# Substitutions in a minibinder for a PucR helix-turn-helix protein

The target is the PucR C-terminal helix-turn-helix domain-containing protein from Actinomycetes bacterium.

Target sequence: MTDRPDELQRFYSETLEPLIAYDEQYETELVQTLETFLDRDGNVAQTAQRLYTHRHTVRYRLERVRELSGLDVGSSDGRERLSLGLKAMRVLGIAAPRGPATEAGAEAGRVPGGPQDRQR

Starting binder: NKAKEILDEFLEIVIESIEKEDESLLHTGYDNSLEAAHLEDSSKEERRIVAKIGTKLMNLYFETLDEKNQ

Co-folded model of the target and the binder:
């Protein structure tokens, strides 16, 4: 029961930090892909649709997630731990470089005068 | 300039991967492309170009694979 924040930081460092570092190092989208995958309840096809990419590309990225985090997105335990890692990231105040590819966050942030036509 | 050279080489890997039906070669080629861009201390923009265009090249492989596996 000691050092709850320290345990949370350690868990984040072991699961999500390697993914963020990889994305920063190579300018890839592993974290975004993972967040979208979990938001779509582990549905690869829906993830690929949301990301405007091929389902095999999603599988490739998720395999990279497994290699870097040591957690298997194909298992319920792996998905739960990765979801917890994403929540730990938010609790610790660490902003994801890119949110999940969901319309809820983007549309909720829509403001009058925003150039809708200028967004790709 | 470095990004173009890296992507030209990866395109050759993509073509070879299609011919050999070797997805592992594709993945290794993409990973090597990312590493090459990183090791050259390329700008953030150049690394992003390699990652994004490299992904589009991988999609060519996957689309060809899907059509063959009908």

All structures and binding outcomes here are computed rather than measured.

## Candidate 1: K44->E and R47->H

With K44->E and R47->H in binder helix 3, predicted affinity falls far below the starting design's. Originally, K44 forms a salt bridge with target E27, while R47 lies against E27 and hydrogen-bonds to the target's Q25 backbone. The variant cannot be placed reliably, so repulsion between E44 and E27 is only an inference. Neither substitution is kept.

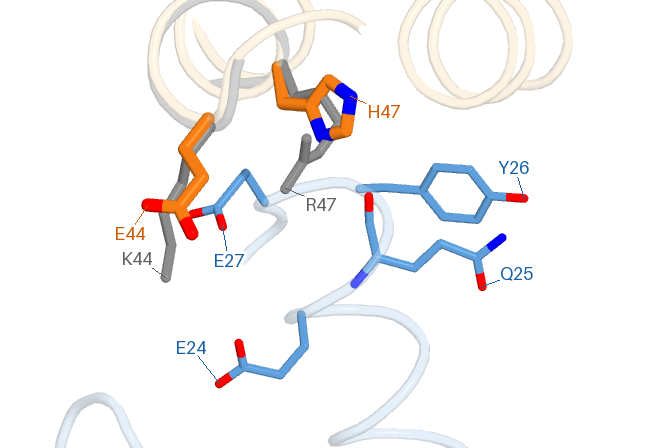
K44->E and R47->H on the earlier pose near target Q25 and E27, with old side chains gray, new ones orange and target residues blue. Throughout, dashed lines are the polar contacts of just the one model drawn; the discussion ignores those that don't recur across predictions.

## Candidate 2: Y30->F and D41->L

With Y30->F and D41->L, the binder is predicted to grip the target better. Position 30, in helix 2, still meets target Y60, suggesting that its hydroxyl is dispensable. Loop position 41 makes no lasting contact either way. Binder A51 gains contact with target E27 as R47 loosens its hold. Neither substitution can be credited alone, and both carry forward.

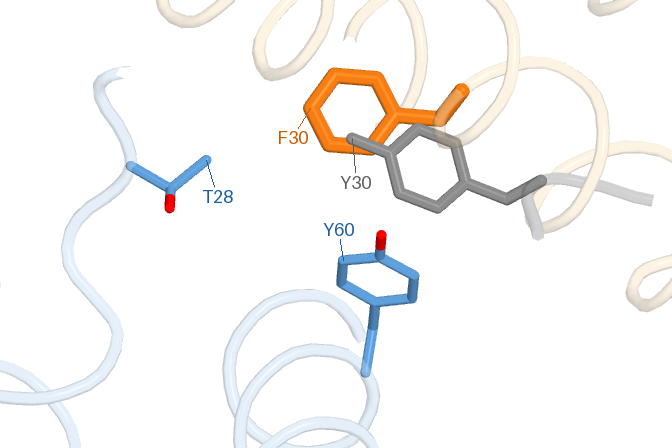
Y30->F beside target T28 and Y60.

## Candidate 3: E35->Q and F62->L

Set against the best design so far, E35->Q with F62->L shows inferior modelled binding. Position 35 loses its hydrogen bond to target Y26. L62 gains a backbone hydrogen bond to target H54 but no longer reaches T57. New contacts elsewhere, including binder E23 with target H56, apparently fail to compensate, and the pair is dropped.

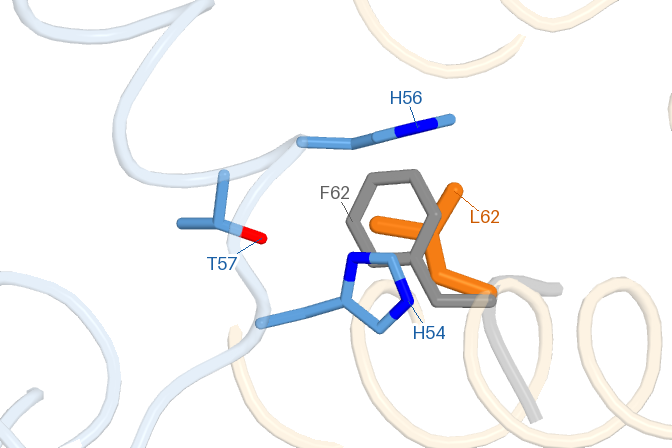
F62->L near target H54, H56 and T57, with the old binder laid onto the new pose.

## Candidate 4: L34->N and E63->R

Placing L34->N and E63->R on the binder sharply decreases predicted affinity, and both are discarded. L34 nestles against target Y26 and T28, whereas binder E63 only grazes target H54. Putting a polar amide at a hydrophobic contact is the likelier cause, though no dependable pose emerges to show it.

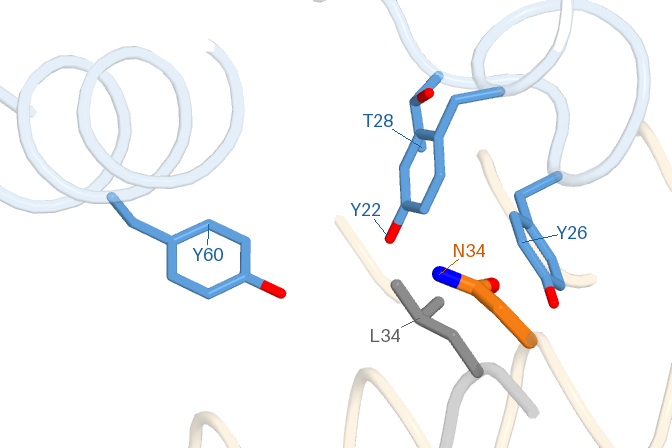
L34->N among target Y22, Y26, T28 and Y60.

## Candidate 5: S43->D

With S43->D, the binder is expected to hold the target less well, so serine stays. Neither residue at this loop position touches the target consistently, which leaves the decline unexplained.

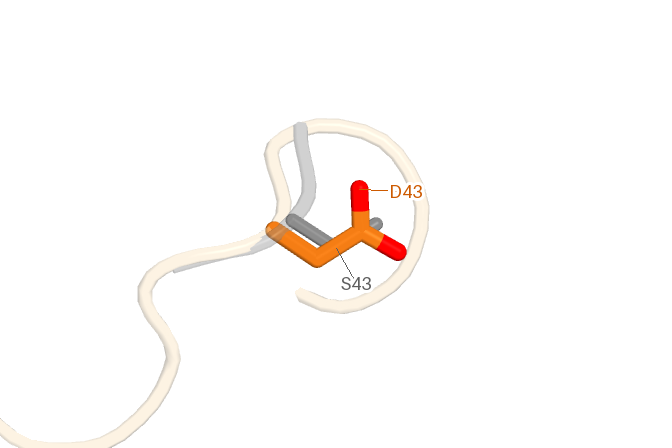
S43->D, with no target residue close enough to draw.

## Candidate 6: R47->H

Compared with the best design so far, R47->H alone gives far inferior computed binding and is rejected. Arginine only brushes target E27, while histidine rests against it, so more contact need not help. Losing positive charge near that glutamate may be what matters.

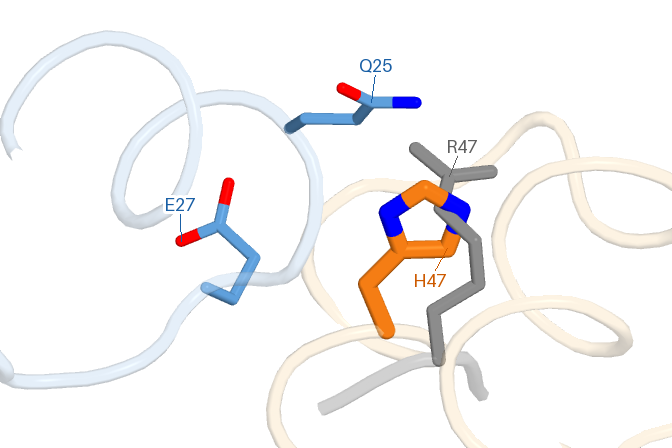
R47->H beside target Q25 and E27.

## Candidate 7: E35->K and H38->Q

Predicted affinity drops steeply with E35->K and H38->Q, and neither is retained. K35 loses the hydrogen bond to target Y26. Q38 stays against target Q25 and Y26 but lacks histidine's hydrogen bond to Q25. Either loss, or the charge reversal, could contribute.

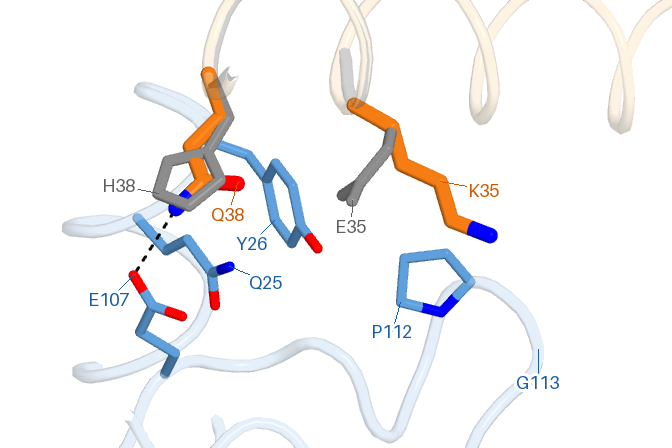
H38->Q and E35->K near target Q25 and Y26, with the old binder laid onto the new pose.

## Candidate 8: E23->H

With E23->H, the modelled grip is about the same, and glutamate remains. Neither side chain at this helix 2 position engages the target steadily. Binder F62 loses contact with target T57, as in candidates 6 and 7, so that loss alone probably does not explain their declines.

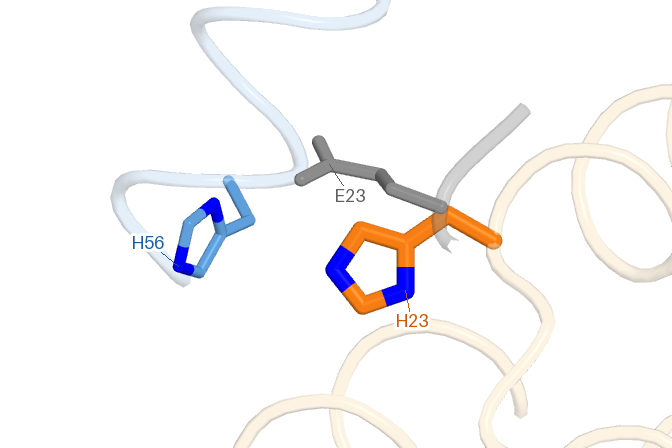
E23->H near target H56.

## Candidate 9: D31->S and F62->Q

Against the best design so far, D31->S with F62->Q is far inferior in predicted binding and is set aside. D31 hydrogen-bonds to target Y60 and forms a salt bridge with R64, while F62 covers target H54, H56 and T57. Removing both the charge and the ring plausibly undermines two anchors, although the variant has no trustworthy pose.

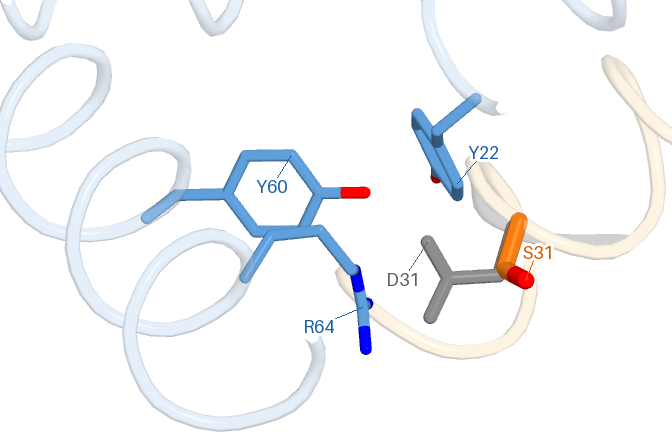
D31->S on the earlier pose, near target Y22, Y60 and R64.

## Candidate 10: H27->M and D66->T

Introducing H27->M and D66->T greatly lowers computed affinity, so neither stays. M27 preserves the contact with target Y60. T66, however, gives up both a hydrogen bond to target H54 and a salt bridge with R55, making it the stronger suspect.

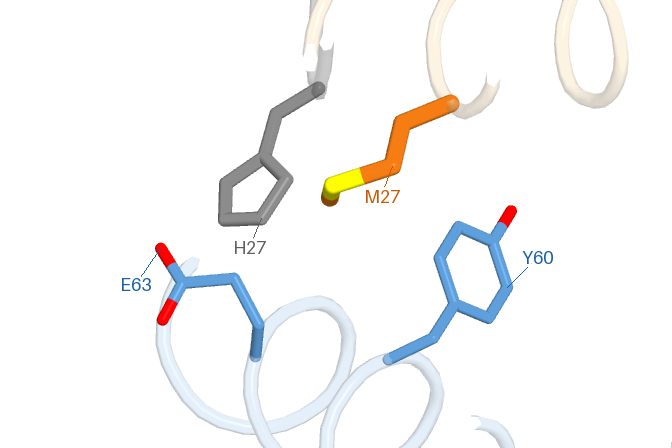
H27->M beside target Y60 and E63.

## Candidate 11: N59->D

With N59->D, the binder is predicted to grip more tightly. In the best design so far, this helix 3 asparagine hydrogen-bonds to target T57. Aspartate keeps that bond, adds others to target T53 and the H54 backbone, and sits against both residues. A similarly sized carboxylate probably suits this cluster of hydrogen-bond donors better than an amide does. D59 carries forward.

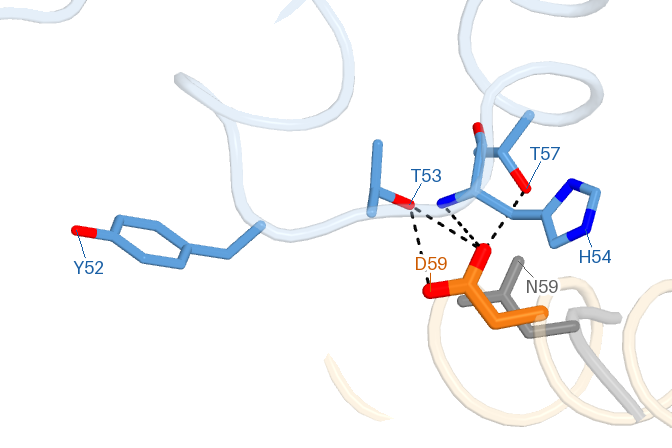
N59->D among target Y52, T53, H54 and T57.

## Candidate 12: F30->W and R48->Y

Set against the design now carrying D59, F30->W with R48->Y has weaker modelled binding and is dropped. W30 still meets target Y60, Y48 still meets target E27, and binder K52 gains a salt bridge with target E29. These contacts do not explain the decline, though extra bulk or lost charge might.

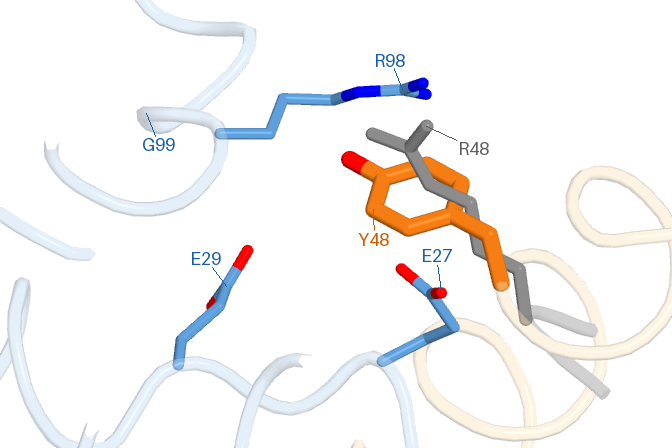
R48->Y near target E27 and E29.

## Candidate 13: D31->P and D66->N

Expected affinity decreases sharply with D31->P and D66->N, and both are rejected. N66 retains the hydrogen bond to target H54, but P31 forfeits the bond to target Y60 and the salt bridge with R64. Proline may also distort helix 2, where binder H38 loses its hydrogen bond to target Q25.

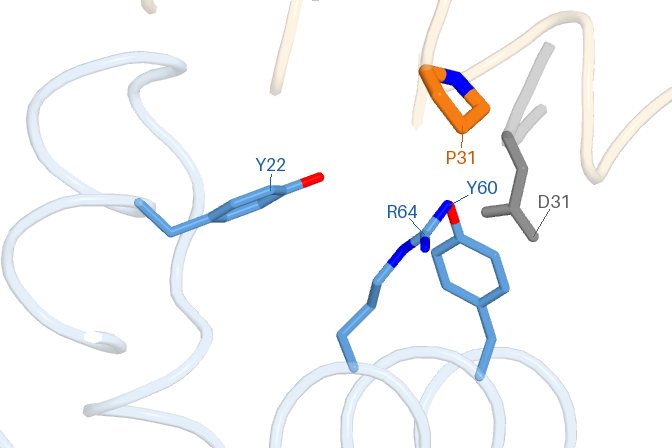
D31->P near target Y22, Y60 and R64.

## Candidate 14: E35->D and M58->I

With E35->D and M58->I, the predicted grip is much worse, so neither is kept. The shorter D35 still hydrogen-bonds to target Y26. M58 lies across target T57 and Y60, whereas branched isoleucine scarcely reaches T57. Lost packing is a plausible cause, but the pairing prevents a firm assignment.

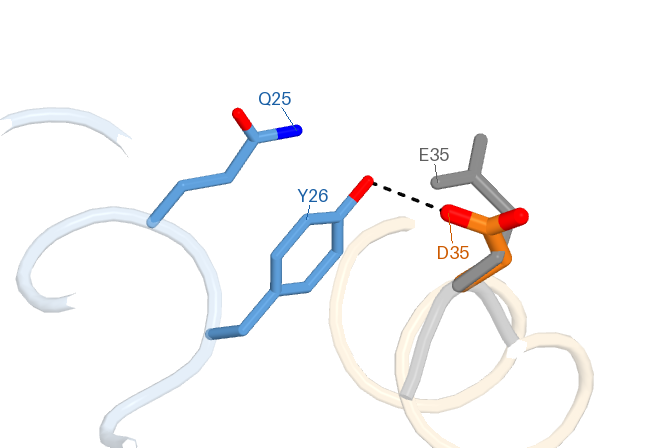
E35->D beside target Q25 and Y26.

## Candidate 15: H27->L and T64->I

Compared with the best design so far, H27->L with T64->I shows superior computed binding, and both carry forward. Position 27 contacts target Y60 before and after, while binder position 64 has no steady partner. Leucine may suit the aromatic surface better, but the unchanged contacts cannot show which substitution helps.

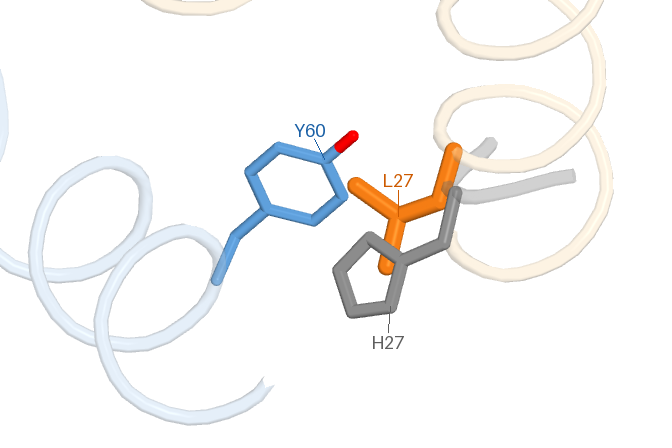
H27->L beside target Y60.

## Candidate 16: L27->F and H38->Y

With L27->F and H38->Y, predicted affinity roughly matches that of the best design so far, which stays unchanged. F27 still meets target Y60, and Y38 rests on target Q25 and Y26 without the hydrogen bond to Q25. That bond may be dispensable, or the substitutions may offset each other.

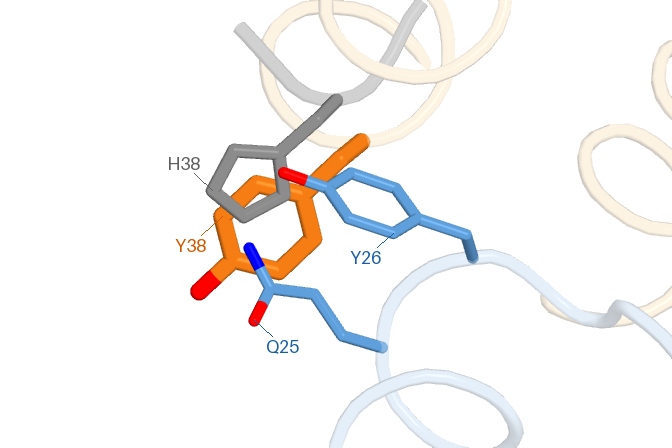
H38->Y beside target Q25 and Y26.

## Candidate 17: R47->M and F62->Y

With R47->M and F62->Y, the modelled grip weakens, and the pair is discarded. Y62 keeps the contacts with target H54 and H56. M47 settles against target E27, while binder A51 loses that contact. As with R47->H, removing positive charge may hurt, though the added hydroxyl at 62 could also contribute.

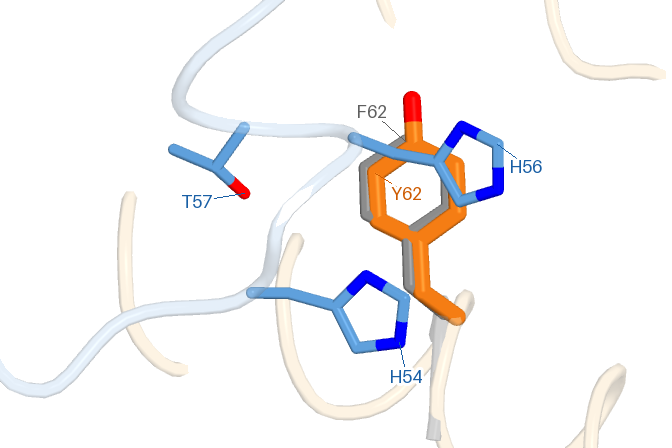
F62->Y near target H54, H56 and T57.

## Candidate 18: L34->Q and E35->I

Set against the best design so far, L34->Q with E35->I has far inferior predicted binding and is rejected. Glutamine brings polarity to the contact with target Y26 and T28, and isoleucine's side chain cannot hydrogen-bond to Y26. As in the candidate carrying L34->N, no reliable pose is available to check this explanation.

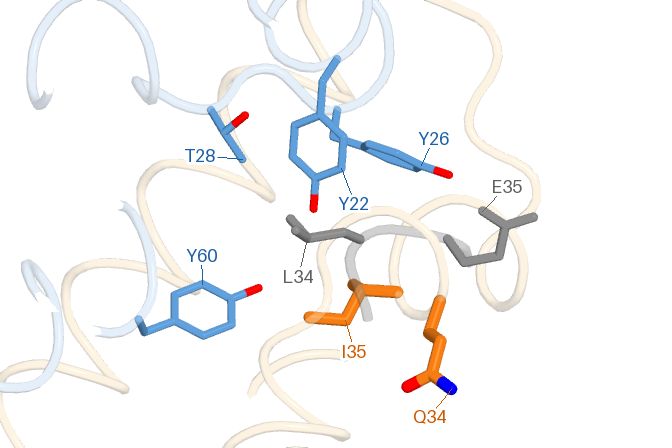
L34->Q and E35->I on the earlier pose, near target Y22, Y26, T28 and Y60.

## The design carrying Y30->F, D41->L, N59->D, H27->L and T64->I

Candidate 15 is the best overall, with a confidently modelled interface and far better predicted binding than the start.

Final binder: NKAKEILDEFLEIVIESIEKEDESLLLTGFDNSLEAAHLELSSKEERRIVAKIGTKLMDLYFEILDEKNQ

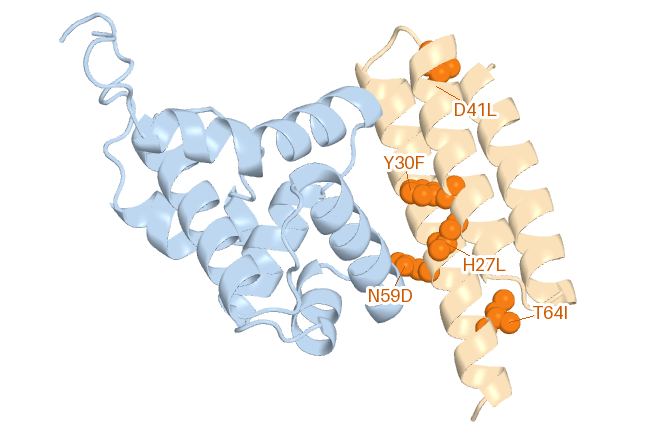
The final complex, with the target pale blue, the binder pale orange and side chains that differ from the start as orange spheres.

## What this target wants from a binder

On binder helix 2, the predictions favor hydrophobic residues at 27 and 30 against target Y60, and leucine at 34 against target Y26 and T28. Around these, D31 engages target Y60 and R64, E35 hydrogen-bonds to target Y26, and a ring at 38 covers target Q25 and Y26.

On helix 3, they favor positive side chains at 44, 47 and 48 near target E27, methionine at 58 across target T57 and Y60, and phenylalanine at 62 against target H54 and H56. Aspartate is preferred at 59, facing target T53, H54 and T57, and at 66, facing target H54 and R55.

The predictions discourage polar replacements for binder L34, removing the acids at 31, 35 or 66, shortening M58, and losing positive charge near target E27. Of these interface preferences, those for D59 and R47 rest on single substitutions, while the others are less certain inferences from paired changes.